User: The target is a BON domain-containing protein from Chitinophagaceae.

Target sequence: MSSSDFDKHSEELQEKVRLSREAFEIATQLGMKLRTRFQIADLNVAATIQQELVITGRIKSETEREEIMQFLYTEMPGWHINLNLSSVQE

Starting binder: NSFFNRQFENFLAQPVELVLEVLGEGGITEEYAESIIKEAAEEVGAKISPEEKDKQTEKAIQAVKEAAQ

Here is the predicted structure of the unmutated complex.
């Protein structure tokens, strides 16, 4: 295949990979903020280059879930948030 | 600790997905795909232990090799 075609794929791929590094930084910083403000066991925060957040973990009650969701809406405007938390207290 | 380990693992899943997509279209070589993964891991790896970086990087490289077969 021509080097021109390879260069186009390489440039597009490298930009997306760069964006994925930025998403990682965002997810990590957000996760640290969540750990500071809430008691979430087994917290996992992932962010995509399409501005999607997936957050999983275990919380004490559904009241905390509502507080966390409100915090996320305030902290991450414009992101699509998938908050997948389970409650320890039932 | 376990939070940062999970964050690094989460990080590499996205570059792996991206390279595998282009590799499957025939737009890059396996060697180049692997080099992209290694570079991404090195740029972020300063934030975690070298041992965890190497471990997760090798897992990601193996996934690329298996997908290329």
């Amino acid at each position: 295949m021509s080097s021109s075609d390879f260069d186009k794929h390489s440039e597009e791929l490298q930009e997306k990979v760069r964006l994925s590094r930025e998403a990682f930084e965002i997810a990590t910083q957000l996760g640290m903020k969540l750990r500071t403000r809430f008691q979430i066991a087994d917290l996992n925060v992932a962010a995509t280059i399409q501005q999607e957040l997936v957050i999983t973990g275990r919380i004490k009650s559904e009241t905390e879930r509502e507080e966390i969701m409100q915090f996320l809406y305030t902290e991450m405007p414009g992101w699509h948030i998938n908050l997948n938390l389970s409650s320890v207290q039932e | 600790n376990s939070f940062f380990n999970r964050q690094f693992e989460n990080f590499l899943a996205q570059p792996v997905e991206l390279v595998l997509e282009v590799l499957g279209e025939g737009g890059i070589t396996e060697e180049y795909a692997e080099s992209i993964i290694k570079e991404a891991a090195e740029e972020v790896g300063a934030k975690i232990s070298p041992e965890e970086k190497d471990k997760q990087t090798e897992k990601a490289i193996q996934a690329v090799k298996e997908a290329a077969q």

Reply: All structures and binding outcomes here are computed, and none are measured.

User: The first trial makes Phe4Asn and Gln14Leu in the binder's first helix. Phe4 rests on the target's Thr28 and Met32, while Gln14 touches Ser20 and Thr48 and hydrogen-bonds to the backbone of Ala47 and Ile49. What happens?

Reply: The pair comes out far behind in the prediction, with no reliable binding pose. Asparagine gives up a hydrophobic contact and leucine's side chain cannot hydrogen-bond, so either could be responsible. The starting design remains the baseline.

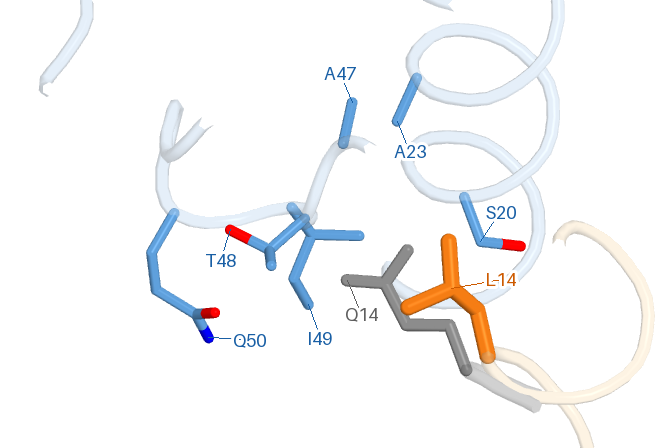
Gln14Leu near the target's Ser20, Ala47, Thr48 and Ile49, with the old side chain gray, the new one orange and target residues blue. Throughout, dashed lines are the polar contacts of just the one model drawn; the discussion ignores those that don't recur across predictions.

User: What about Phe3Val with Glu43Gln? Phe3 lies against the target's Thr28, Gly31 and Arg35, and Glu43, in the second helix, forms a salt bridge with its Arg21.

Reply: Predicted affinity decreases. Val3 reaches only Arg35, and Gln43 touches Arg21 without the salt bridge. The binder's Arg6, Gln7 and Asn10 also lose hydrogen bonds. Lost bulk and lost charge may both matter.

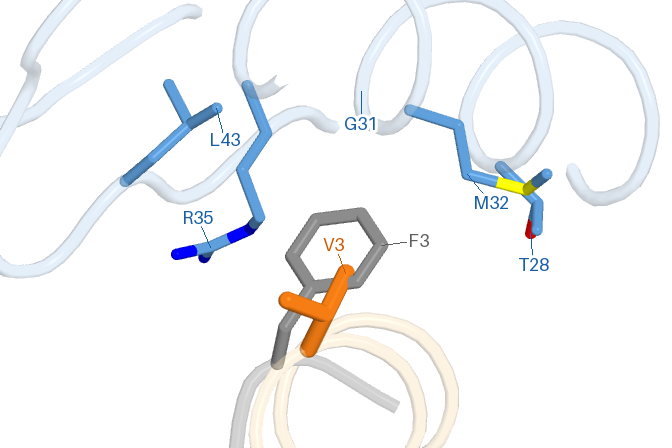
Phe3Val beside the target's Thr28, Gly31 and Arg35.

User: And Phe11Arg? This first-helix ring sits against the target's Ser20, Arg21 and Phe24.

Reply: It is computed to be strongly unfavorable, and the binder has no dependable placement. Arginine probably replaces good ring packing with a positive charge beside the target's own Arg21.

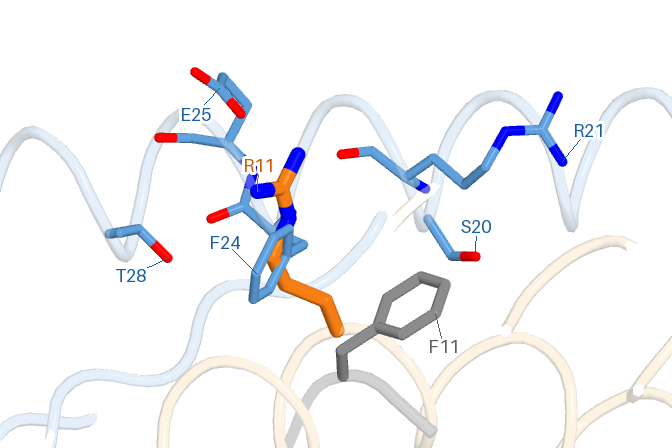
Phe11Arg, laid onto the baseline's pose, near the target's Ser20, Arg21 and Phe24.

User: How does Phe3Gln fare, replacing the ring that covers the target's Thr28, Gly31 and Arg35?

Reply: It comes out behind in the prediction. Gln3 hydrogen-bonds to Arg35 but loses the ring's packing, and the binder's Phe4 and Arg6 lose contacts too. The polar bond apparently cannot replace a broad nonpolar surface.

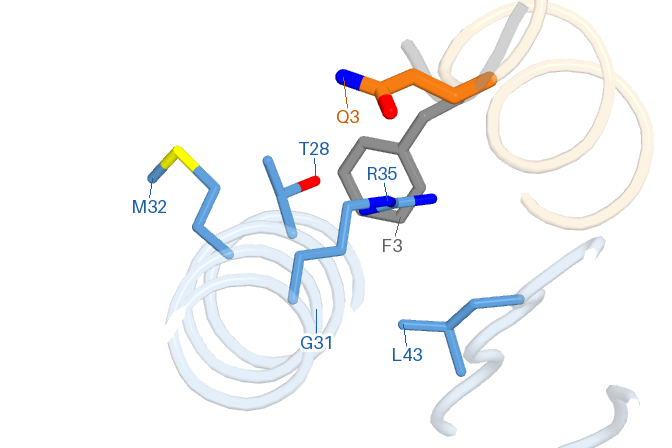
Phe3Gln beside the target's Thr28, Gly31 and Arg35.

User: Next are Phe8Tyr and Phe11Val. Phe8 only grazes the target's Phe24, whereas Phe11 lies on Ser20, Arg21 and Phe24.

Reply: Predicted affinity decreases sharply, and the pose is uncertain. Valine may be too small to replace the ring at position 11, although Tyr8 could contribute.

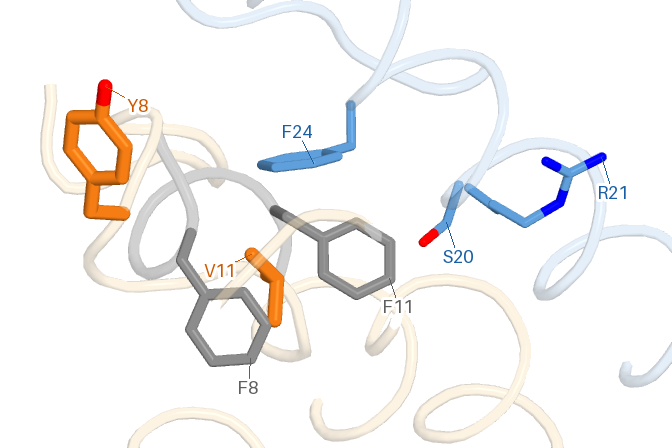
Phe11Val and Phe8Tyr with the target's Ser20, Arg21 and Phe24.

User: What do Leu18Val and Ile36Leu do? Leu18 touches the target's Lys16 and Val17, and Ile36, in the second helix, touches its Gln14 and Val17.

Reply: Together they are computed to be unfavorable. Val18 now meets Leu13 and Lys16, Leu36 meets Leu13 and Val17, and the binder's Arg6, Gln14 and Glu43 lose contacts. The altered shapes may shift how the helices sit, but neither mutation is isolated.

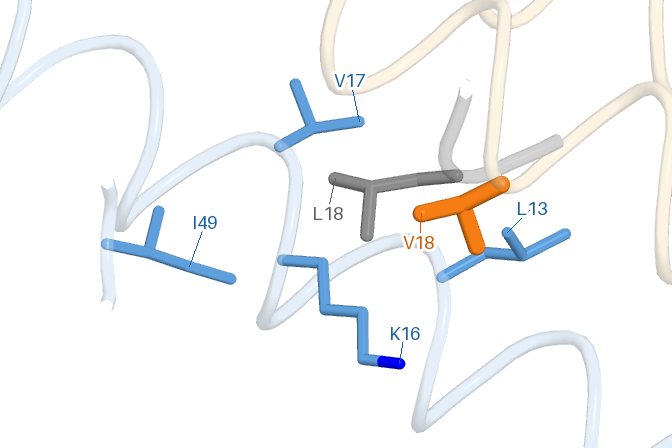
Leu18Val among the target's Leu13, Lys16 and Val17.

User: Suppose that leucine, against the target's Lys16 and Val17, is changed alone by Leu18Lys?

Reply: The variant comes out behind in the prediction. Lys18 forms a salt bridge with the target's Glu12 and touches Leu13 and Lys16, but the binder's Gln7 and Asn10 lose hydrogen bonds. Those losses may outweigh the new charge pair.

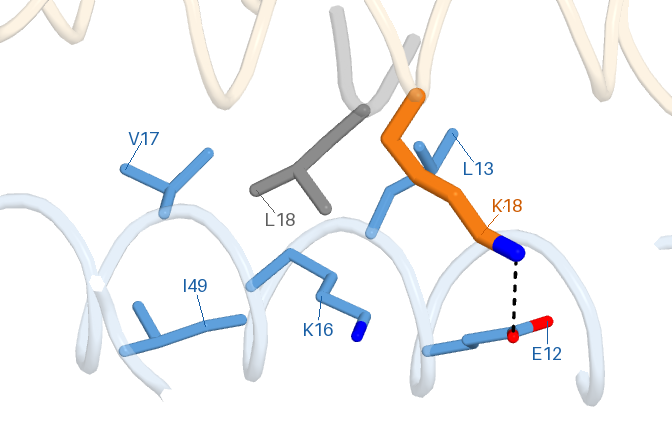
Leu18Lys near the target's Glu12, Leu13 and Lys16.

User: How about Phe3Ile with Val22Gln? Phe3 covers the target's Thr28, Gly31 and Arg35, and Val22, late in the first helix, touches its His9.

Reply: Predicted affinity decreases, and no trustworthy pose emerges. This fits a preference for the ring at position 3, though Gln22 may share the blame.

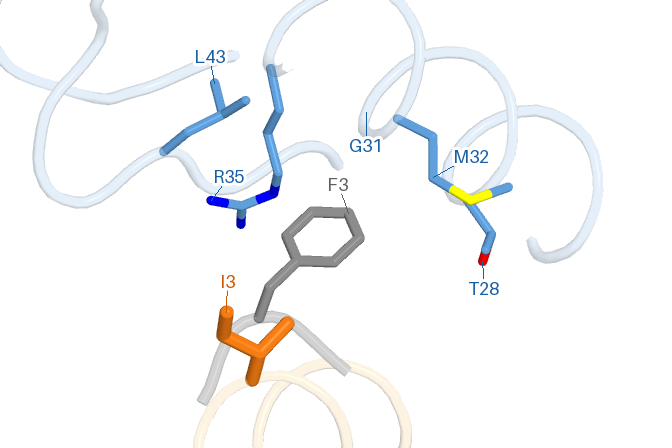
Phe3Ile beside the target's Thr28, Gly31 and Arg35.

User: What of Asn10Gly? Asn10 lies along a target strand, hydrogen-bonding to Asn44 and the Val45 backbone and touching Ala46.

Reply: This comes out far behind in the prediction, without a convincing pose. Glycine has no side chain to bond with the strand, and its flexibility may also weaken the helix.

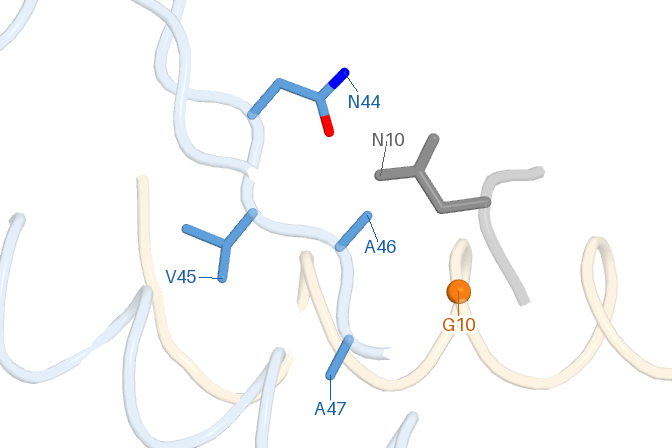
Asn10Gly, laid onto the baseline's pose, near the target's Asn44, Val45 and Ala46.

User: And Pro15Ile? The proline sits within the first helix, against the target's Ser20.

Reply: Predicted affinity increases greatly, making this the new baseline. Ile15 nestles against the target's Val17. The binder's Gln14 gains a hydrogen bond to Ser20 while losing Thr48 and Ile49, and its Asn10 leaves Ala46. Isoleucine likely helps by adding hydrophobic contact and restoring the backbone NH that proline lacks, steadying the helix.

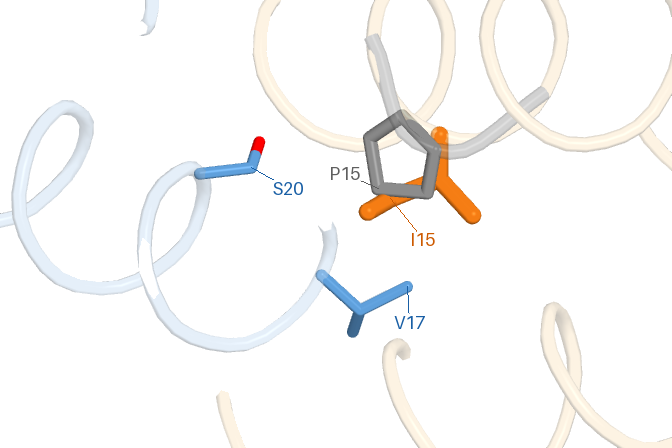
Pro15Ile beside the target's Val17 and Ser20.

User: On that baseline, what do Arg6Lys and Tyr32Leu do? Arg6 hydrogen-bonds to the target's Leu43 backbone. Tyr32, in the second helix, rests on the target's Phe6 and Ser10 and hydrogen-bonds to its Ser10 and Gln14.

Reply: The combination is computed to be unfavorable. Lys6 touches Asn44 instead, Leu32 merely brushes Ser10, and the binder's Ile28 slips off the target's Phe6. Losing tyrosine's ring and hydroxyl is a plausible cause, though this trial cannot separate the mutations.

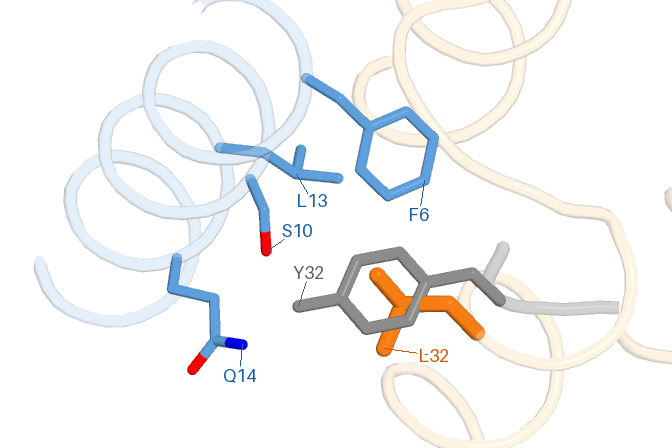
Tyr32Leu near the target's Phe6, Ser10 and Gln14.

User: What happens with Val22Glu, where valine touches the target's His9?

Reply: Predicted affinity is essentially unchanged, so valine stays. Glu22 hydrogen-bonds to His9 and touches Leu13, but sits near the target's negatively charged Glu12. Attraction and repulsion may cancel.

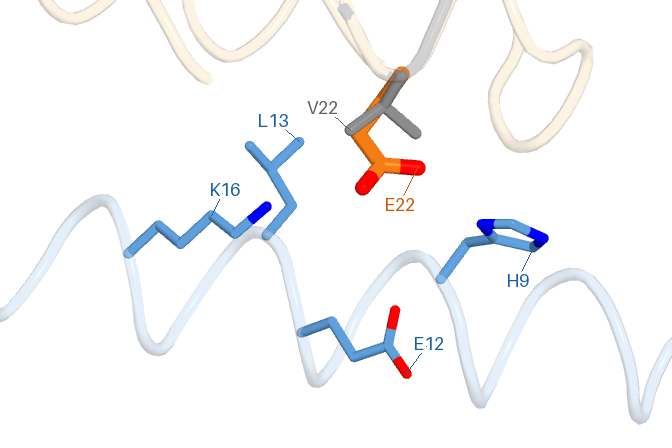
Val22Glu among the target's His9, Glu12 and Leu13.

User: And Arg6Lys alone, at the residue that bonds to the target's Leu43 backbone?

Reply: It comes out level in the prediction, and arginine is kept. Lys6 trades the bond for contact with Asn44. That tolerance points to Tyr32Leu as the main cost in the earlier pair.

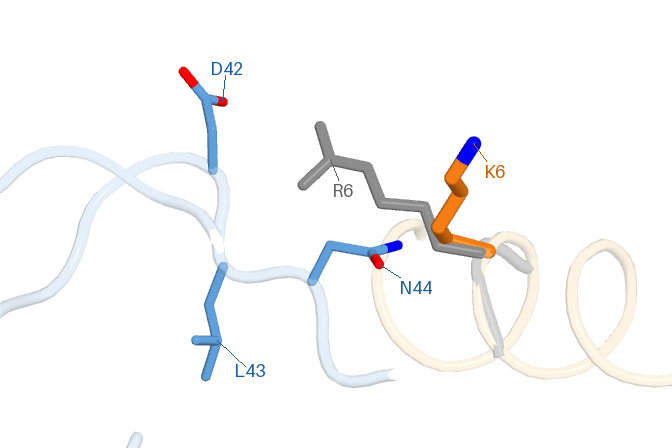
Arg6Lys beside the target's Asp42, Leu43 and Asn44.

User: What about Phe11Thr with Val44Tyr? Phe11 touches the target's Ser20, Arg21 and Phe24, and Val44, in the second helix, also touches Arg21 and Phe24.

Reply: Predicted affinity decreases. Thr11 retains only Phe24, while Tyr44 keeps valine's contacts and adds a hydrogen bond to the Arg21 backbone. The new ring seemingly cannot make up for the missing one, though their separate effects are unknown.

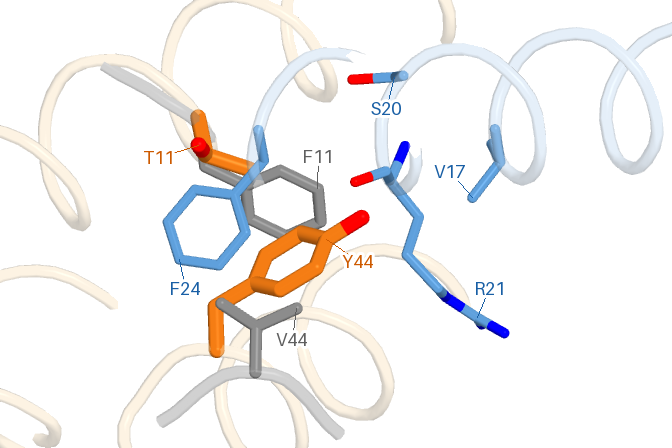
Val44Tyr and Phe11Thr near the target's Ser20, Arg21 and Phe24.

User: Next come Leu18Ala and Lys47Ile. In the baseline, Leu18 touches the target's Lys16, and Lys47, in the second helix, has no lasting target contact.

Reply: The pair comes out ahead in the prediction and becomes the baseline. Ala18 still touches Lys16, and Ile47 reaches the target's Phe24. The binder's Glu21 gains a salt bridge with Lys16, while its Gln14 leaves Ser20. Isoleucine may extend the hydrophobic patch, and alanine may favor the helix and make room for Lys16, but neither earns the credit alone.

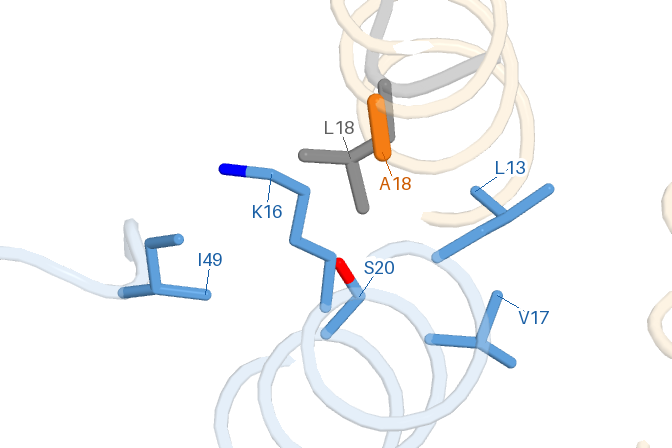
Leu18Ala near the target's Leu13, Lys16 and Val17.

User: How does Glu21Gln fare, given that salt bridge to the target's Lys16?

Reply: It is computed to be roughly neutral, and Glu21 stays. Gln21 hydrogen-bonds to Lys16, suggesting that a polar partner suffices without the charge.

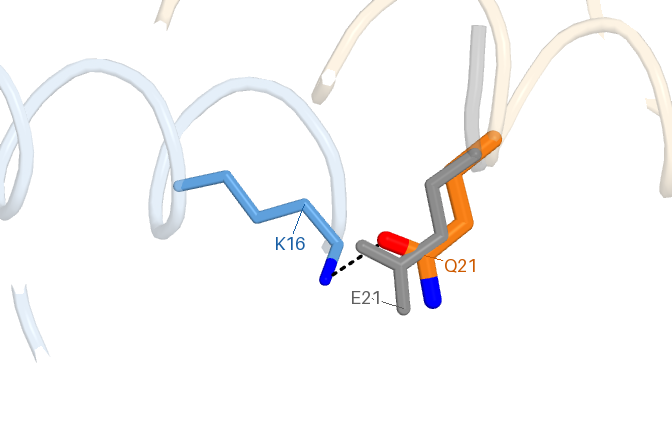
Glu21Gln beside the target's Lys16.

User: And Phe4Leu with Gln7Asp? Phe4 rests on the target's Thr28 and Met32, and Gln7 hydrogen-bonds to Thr28 and the Val45 backbone.

Reply: Predicted affinity decreases steeply. Leu4 hardly reaches Thr28, Asp7 lies against the target's Phe24 without glutamine's bonds, and the binder's Phe3 loses Thr28 and Gly31. A charge on a nonpolar surface is probably costly, and the smaller Leu4 may add to that.

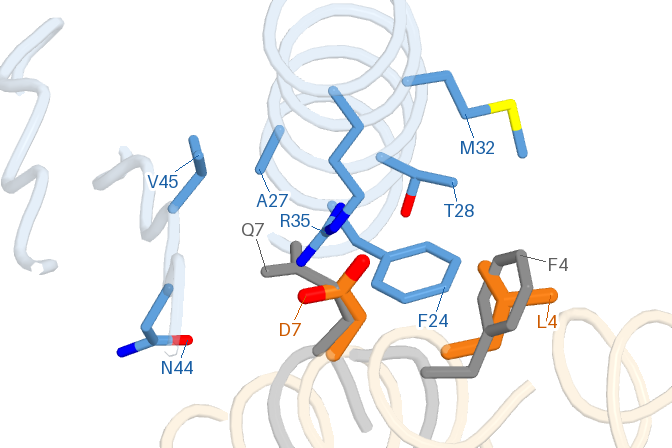
Gln7Asp and Phe4Leu near the target's Phe24, Thr28, Met32 and Val45.

User: What does Ile28Met do? This residue, in the loop between the binder's helices, touches the target's Phe6 and His9.

Reply: It is computed to be unfavorable. Met28 contacts Leu13 instead, while the binder's Val22 and Tyr32 lose packing against Lys16 and Ser10, respectively. Compact, branched isoleucine probably fits here better than flexible methionine.

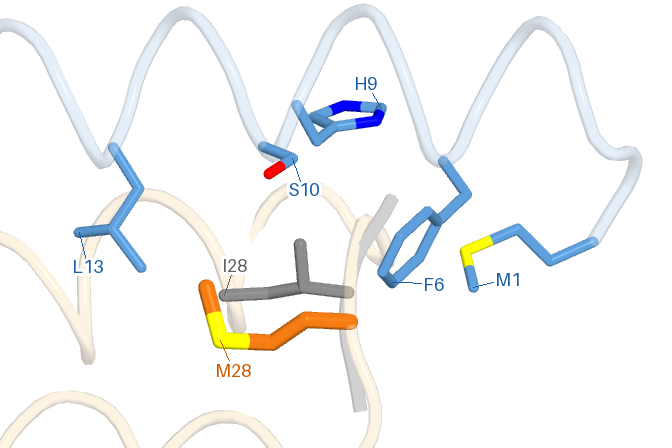
Ile28Met among the target's Phe6, His9 and Leu13.

User: What about Gln7Leu, where glutamine hydrogen-bonds to the target's Thr28 and Val45 backbone?

Reply: It comes out ahead in the prediction and becomes the baseline. Leu7 settles against Ala27 and Thr28. The binder's Phe3 and Phe4 leave Thr28, but its Arg6, Asn10 and Gln14 gain contacts. The site appears to value nonpolar packing over those hydrogen bonds, consistent with the aspartate result.

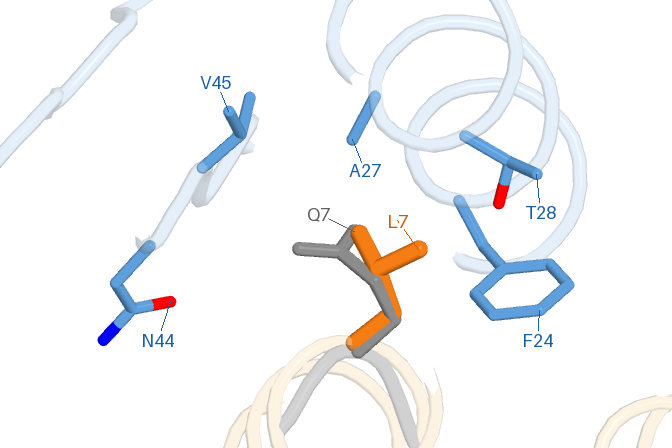
Gln7Leu near the target's Phe24, Ala27 and Thr28.

User: Which design is best overall?

Reply: It is the one carrying Gln7Leu, Pro15Ile, Leu18Ala and Lys47Ile. It comes out far ahead of the start in the prediction, with a confidently modelled interface.

Final binder: NSFFNRLFENFLAQIVEAVLEVLGEGGITEEYAESIIKEAAEEVGAIISPEEKDKQTEKAIQAVKEAAQ

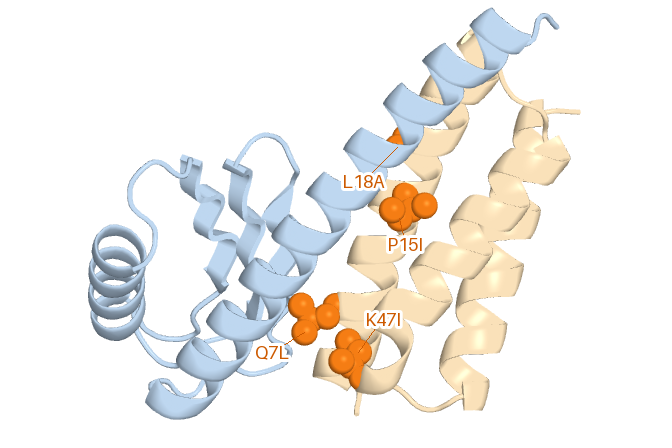
The final complex, with the target pale blue, the binder pale orange and side chains that differ from the start as orange spheres.

User: What does this target want from a binder?

Reply: The predictions favor nonpolar side chains along the target's helices: phenylalanine at binder position 3 by Gly31 and Arg35, leucine at 7 by Ala27 and Thr28, phenylalanine at 11 by Arg21 and Phe24, isoleucine at 15 by Val17, and isoleucine at 28 by Phe6 and His9. Alanine at 18 and isoleucine at 47 are favored as a pair.

They also favor the binder's Asn10, which hydrogen-bonds to the target's strand, and probably its Tyr32, which combines packing with hydrogen bonds. The binder's Gln14 and Glu43 make polar contacts too, but their value is not isolated. Positions 6, 21 and 22 tolerate the polar replacements tried.

The predictions argue against losing the ring at 3 or 11, glycine at 10, proline at 15, lysine at 18, methionine at 28 and probably aspartate at 7. A new hydrogen bond or salt bridge does not raise predicted affinity when it costs too much of the surrounding fit.